Client: The target is a DUF488 domain-containing protein from Methanobacterium: MVRKNPKIYTLGHSNHQLEFFLKLLEDHRIEQLVDVRSAPFSKFSPHFNKNEIKQSLEERGIVYFYLGNMIGGRPSNDQYYHDGKVIYNLVEKDQKYLEGINELTELIRDKKTVIMCSEEDPHRCHRHNLITPTLKKMGFQIYHIRGNGEFEEIKERQTTLF

The starting minibinder is: SRRERIRRLIRRIRRLFRIIFRILYRRLNELEKMPPTPKVQRQIQAVLDLIYETMGLNYIFKMALEEKPDPKILEEIIKILEEYLKEAKRLSRQ

Predicted structure:
Amino acid sequence: MVRKNPKIYTLGHSNHQLEFFLKLLEDHRIEQLVDVRSAPFSKFSPHFNKNEIKQSLEERGIVYFYLGNMIGGRPSNDQYYHDGKVIYNLVEKDQKYLEGINELTELIRDKKTVIMCSEEDPHRCHRHNLITPTLKKMGFQIYHIRGNGEFEEIKERQTTLF
Amino acid sequence: SRRERIRRLIRRIRRLFRIIFRILYRRLNELEKMPPTPKVQRQIQAVLDLIYETMGLNYIFKMALEEKPDPKILEEIIKILEEYLKEAKRLSRQ
């Protein structure tokens, strides 16, 4: 029996020009973007503000969803912070986070999906430090799309193959 | 019939998921009310890990249903779910 691990893509918008960003998504055949920014605004790149990027994506046939209110990197509950820094393993137990991950997996099942945050370097972002560990526990194969158009593959968590 | 076998396997799988999630979420809620000792934190992490593993298996199950269901794949999912149920019960007894 052939089984394949489900795939998800991630991307940081950084200060990319809009056309470059859209081409990056199209070159990777992305059908759906899930915005996971707790604050979906960019002061210096306003084409990444929630309503603006949603419109630009939909004009290109790419569906936009916002989940930053559930799986964003800056949760509202103060108990997940120590000295102003988020403690990510505390966030993984949060009911809103659990519900948000479940919703994300339903979205992934339907369309080729990228999750988006601001930071270009995934290692500086909750998409790598919070969401990726969760999805690896679930058996997903994760690919970080870098600004040069290449992938940084995240090795799958070792589980039983089925 | 093959079609009836597949339907029975699907019903069994759905029941196992319901039972496992009920046990694990109940246990997580219990542990979160306890003093946050290192032992309690390790138990929380073990429960969380199994919740996410079970969600991942549920995703695989849903993918398997989108095409022609293969009873061999469904039976493999049941074997894994039975091990998850055993582990969920063990975690809930601590």
């Amino acid at each position: 029996m052939v089984r394949k691990n489900p795939k998800i893509y991630t991307l940081g918008h950084s200060n990319h020009q809009l056309e470059f960003f859209l081409k990056l998504l199209e070159d990777h055949r992305i059908e759906q973007l899930v915005d996971v920014r707790s604050a979906p605004f960019s002061k210096f790149s306003p084409h990444f503000n929630k309503n603006e990027i949603k419109q630009s994506l939909e004009e290109r046939g790419i569906v936009y969803f916002y989940l930053g209110n559930m799986i964003g990197g800056r949760p509202s509950n103060d108990q997940y912070y120590h000295d102003g820094k988020v403690i990510y393993n505390l966030v993984e137990k949060d009911q809103k986070y659990l519900e948000g991950i479940n919703e994300l997996t339903e979205l992934i099942r339907d369309k080729k999906t990228v999750i988006m945050c601001s930071e270009e370097d995934p290692h500086r972002c909750h998409r790598h430090n919070l969401i990726t560990p969760t999805l690896k526990k679930m058996g997903f194969q994760i690919y970080h799309i870098r600004g040069n158009g290449e992938f940084e593959e995240i090795k799958e968590r070792q589980t039983t193959l089925f | 019939s093959r079609r009836e076998r597949i339907r029975r396997l699907i019903r069994r799988i759905r029941r196992l998921f319901r039972i496992i999630f009920r046990i694990l979420y109940r246990r997580l809620n219990e542990l979160e009310k306890m003093p946050p000792t290192p032992k309690v934190q390790r138990q929380i992490q073990a429960v969380l890990d199994l919740i996410y593993e079970t969600m991942g298996l549920n995703y695989i199950f849903k993918m398997a249903l989108e095409e022609k269901p293969d009873p061999k794949i469904l039976e493999e999912i049941i074997k894994i779910l039975e091990e998850y149920l055993k582990e969920a019960k063990r975690l809930s007894r601590q």

Consultant: The structures and binding effects, however plausible, are predictions rather than measurements.

Client: Imagine a binder differing only by I to D at position 60. How does its affinity compare?

Consultant: Predicted affinity is far lower. I60, on the binder's second helix, rests against target F162, and with aspartate no reliable bound arrangement emerges. A charge probably suits that aromatic neighbour poorly. The starting design remains the incumbent, our best so far.

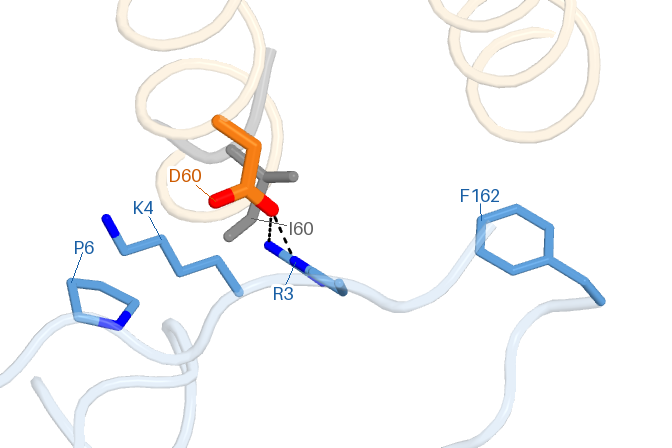
I to D at position 60 near target F162, with the old side chain gray, the new one orange and target residues blue. Each close-up shows one of several predicted models, with close polar atoms joined by dashes; only those that persist from model to model count as bonds in the text.

Client: How does Y to Q at position 59 affect the favourability of binding?

Consultant: It is predicted to go down. Y59 lies against target P6, T105, R109 and F140, whereas glutamine keeps only T105. This patch seems to prefer a broad ring.

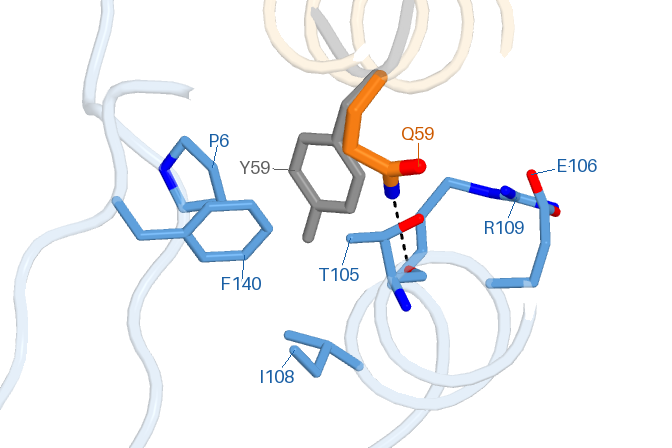
Y to Q at position 59, with target P6, T105, R109 and F140.

Client: I need a binder at least as good as the incumbent. Does L to M at position 57 clear that bar?

Consultant: Yes, it roughly matches it in the predictions. Methionine gives up leucine's contact with target F162, suggesting that contact is dispensable. With no gain, L57 stays.

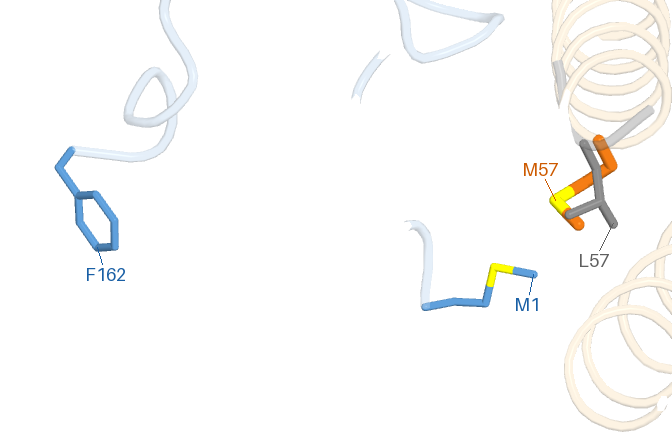
L to M at position 57, with target M1 and F162.

Client: How does affinity compare with only I to T at position 73?

Consultant: Computed affinity is roughly unchanged. Neither side chain at this third-helix position steadily touches the target, and the incumbent stays.

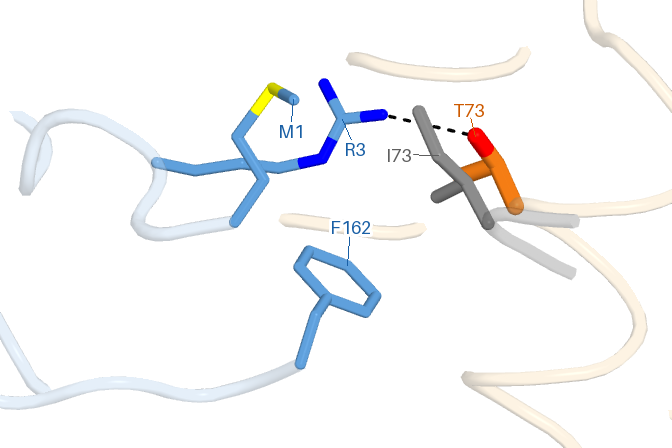
I to T at position 73, with target M1, R3 and F162.

Client: What happens to favourability with L to P at position 28, E to L at 53 and L to I at 57?

Consultant: It falls steeply in the model, leaving no trustworthy complex. In the incumbent, L28 has no stable target contact, E53 grazes target K137 and L57 meets target F162. Proline may disrupt the first helix, but its effect is not isolated.

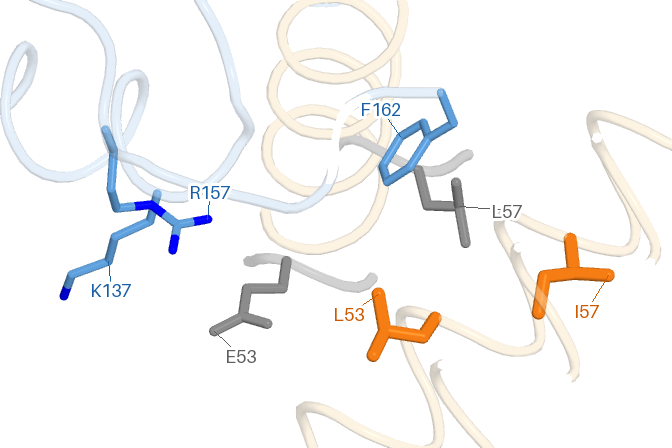
E to L at position 53 and L to I at 57, overlaid on the incumbent's pose near target K137 and F162.

Client: Does a variant with D to W at position 49, E to L at 53 and Y to N at 59 clear the bar?

Consultant: No, it is predicted to fall far short, and its placement is uncertain. It removes both D49's salt bridge to target K137 and the ring at binder position 59. Either loss could matter.

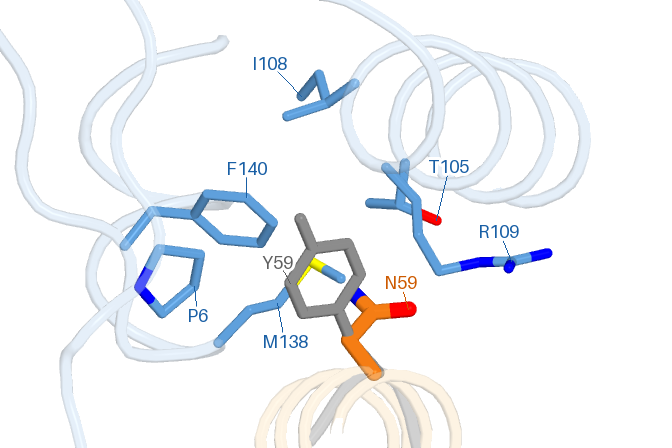
Y to N at position 59, overlaid on the incumbent's pose near target P6, T105 and F140.

Client: Imagine L to R at position 48, E to D at 53, M to Q at 55 and D to N at 70. How does affinity compare?

Consultant: Expected affinity is far lower, with no convincing docking. Binder L48 normally leans on target E92 and K93, and binder M55 on target I101, N102 and M138. Making both polar plausibly costs more than changing the marginal E53 or the loop residue D70.

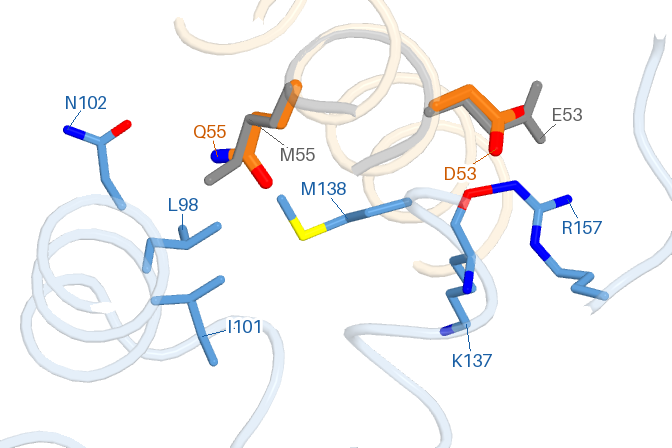
M to Q at position 55 and E to D at 53, overlaid on the incumbent's pose near target I101, N102, K137 and M138.

Client: How is favourability affected by Y to I at position 52, K to F at 62, K to E at 72 and I to V at 73?

Consultant: It drops sharply in the predictions, with no dependable binding geometry. Y52 hydrogen-bonds to the target's E92 backbone and contacts its L98, T134, K137 and M138, while K62 pairs with target E106. Positions 72 and 73 lack steady contacts, so the first two substitutions are likelier causes.

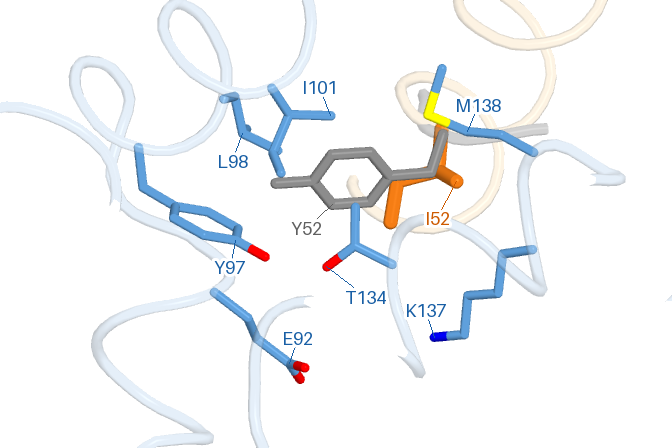
Y to I at position 52, with target E92, L98, T134, K137 and M138.

Client: Does Q to F at position 45, with L to V at 48, Y to E at 52 and K to F at 62, match the incumbent?

Consultant: No, modelled binding falls far short, and the new contacts are unclear. Q45 only skims the target, but the others engage it. A charge at 52, a shorter side chain at 48 and the lost salt bridge at 62 could all contribute.

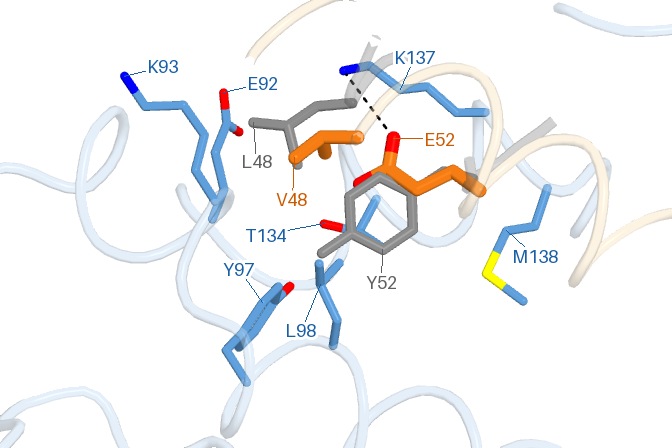
Y to E at position 52 and L to V at 48, with target E92, K93, L98 and M138.

Client: Suppose the only difference is E to D at position 32. How does affinity compare?

Consultant: Predicted affinity is higher. E32, on the first helix, hardly meets target K93, whereas aspartate forms a salt bridge with it. The shorter side chain apparently positions the same charge better. This variant becomes the incumbent.

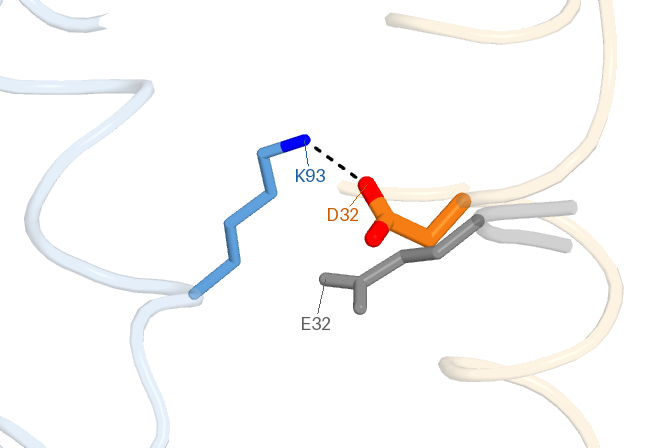
E to D at position 32, with target K93.

Client: How does E to D at position 66 affect favourability?

Consultant: It is essentially unaffected in the model. Aspartate keeps the salt bridge to target R109 but loses the packing against it and sits near the like-charged target D110. Elsewhere, binder L28 gains contact with target K93. The incumbent stays.

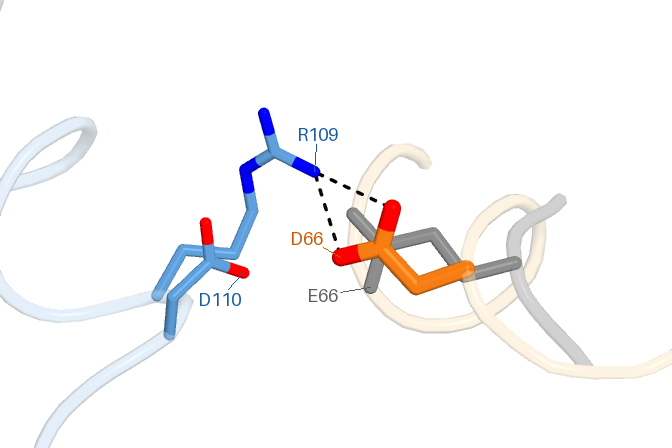
E to D at position 66, with target R109 and D110.

Client: Do Y to L at position 52, Y to W at 59 and I to D at 60 together clear the bar?

Consultant: No, they are predicted to fall far short. L52 keeps target T134, K137 and M138 but loses E92 and L98. W59 loses target R109 and hydrogen-bonds to the T105 backbone. D60 trades target F162 for a salt bridge with target R3. Since that substitution was so damaging alone, it is the leading suspect despite its new partner.

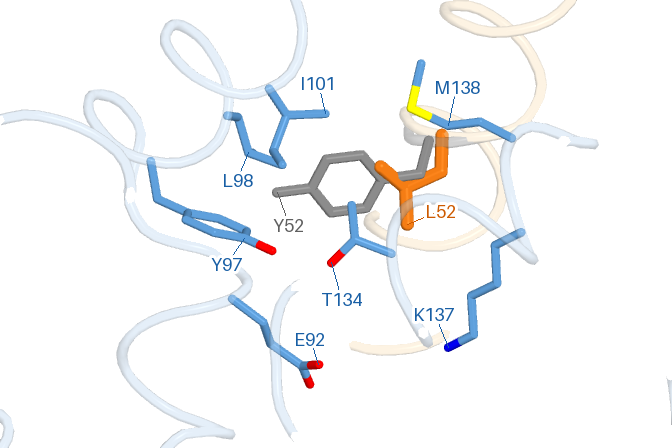
Y to L at position 52, with target E92, L98, T134, K137 and M138.

Client: Imagine E to M at position 53, Y to F at 59, E to D at 66 and I to T at 73. How does affinity compare?

Consultant: Computed affinity is higher, and all four enter the incumbent. F59 keeps tyrosine's partners, suggesting the hydroxyl is unnecessary, and D66 still pairs with target R109. M53 only brushes target K137 and F162, T73 loosens a contact that I73 now makes with target M1, and binder M63 loses target R109. These contacts do not explain the gain.

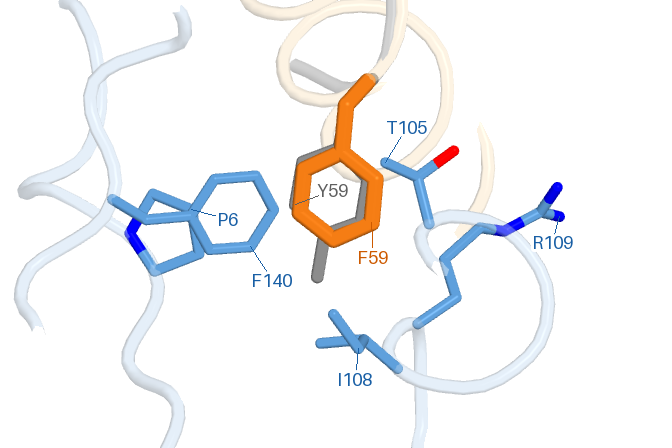
Y to F at position 59, with target P6, T105, R109 and F140.

Client: How does favourability respond to Q to R at position 45, Y to L at 52 and A to H at 64?

Consultant: It is predicted to go up, and all three carry forward. R45 turns a glancing contact into a salt bridge with target E92. L52 gives up target E92, Y97 and L98, while binder Y25 and L48 now reach L98 and binder M53 settles against target K137. H64 makes no steady contact. Neighbours may compensate for the smaller residue at 52, though no single substitution can be credited.

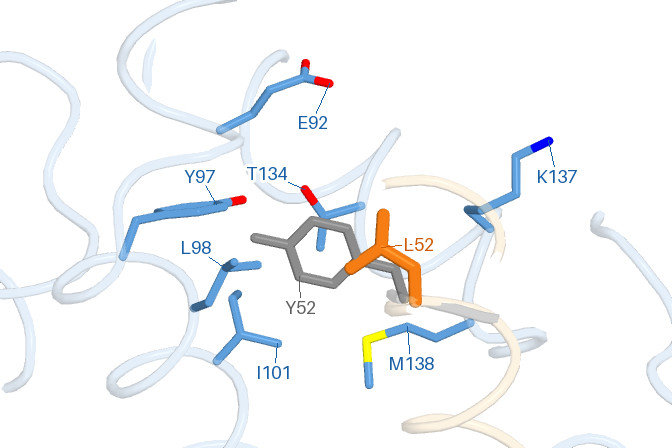
Y to L at position 52, with target E92, Y97, L98 and M138.

Client: Is F to W at position 59 at least as good as the incumbent?

Consultant: Yes, predicted binding about matches it. Tryptophan covers much the same patch, losing target I108 and adding a hydrogen bond to the target's T105 backbone. The larger ring brings no clear advantage, so F59 stays.

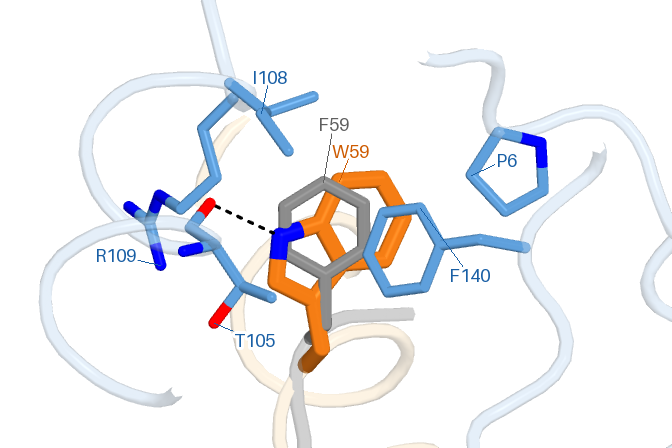
F to W at position 59, with target P6, T105, I108, R109 and F140.

Client: How does affinity compare with D to Y at position 49, L to V at 57 and F to D at 59?

Consultant: Predicted affinity is far lower, without a credible complex. The variant removes the acid paired with target K137, shortens a side chain touching target F162 and replaces the ring beside target F140 with a charge. Position 57 tolerated methionine, so I suspect the other two more.

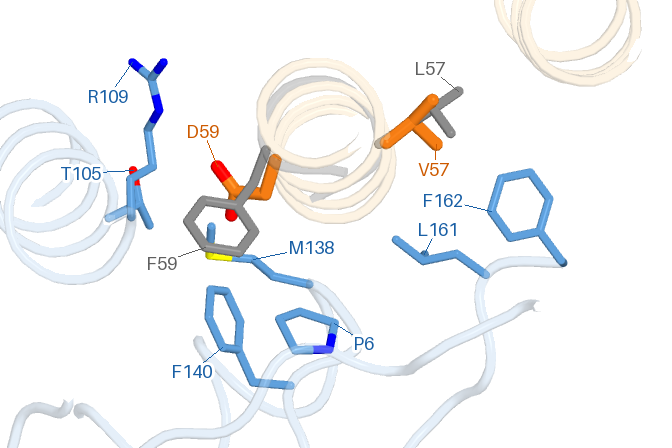
F to D at position 59 and L to V at 57, overlaid on the incumbent's pose near target P6, F140 and F162.

Client: Which design is best overall?

Consultant: The incumbent carrying D32, R45, L52, M53, F59, H64, D66 and T73. It has a confidently modelled interface and is predicted to bind far better than the start: SRRERIRRLIRRIRRLFRIIFRILYRRLNELDKMPPTPKVQRQIRAVLDLILMTMGLNFIFKMHLDEKPDPKTLEEIIKILEEYLKEAKRLSRQ

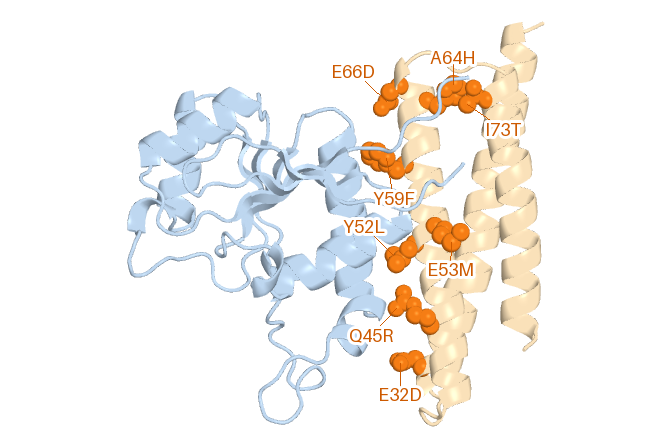
The final complex, with the target pale blue, the binder pale orange and side chains that differ from the start as orange spheres.

Client: What does this target want from a binder?

Consultant: The predictions favour a hydrophobic face along the second helix. Binder L48, L52 and M55 cover the target around L98, I101 and M138. An aromatic residue at 59 fits against target P6, T105 and F140, and binder I60 meets target L161 and F162.

Around that face, they favour complementary charges: binder D32, R45, D49, K62 and D66 pair with target K93, E92, K137, E106 and R109, respectively. Only D32 shows a benefit in isolation, and either acid serves at 66.

They argue against aspartate at 60 and glutamine at 59. Less certainly, because those substitutions come in groups, they also disfavour other small polar residues at 59, charges at 48 or 52, glutamine at 55, aromatics at 49 or 62, and proline at 28.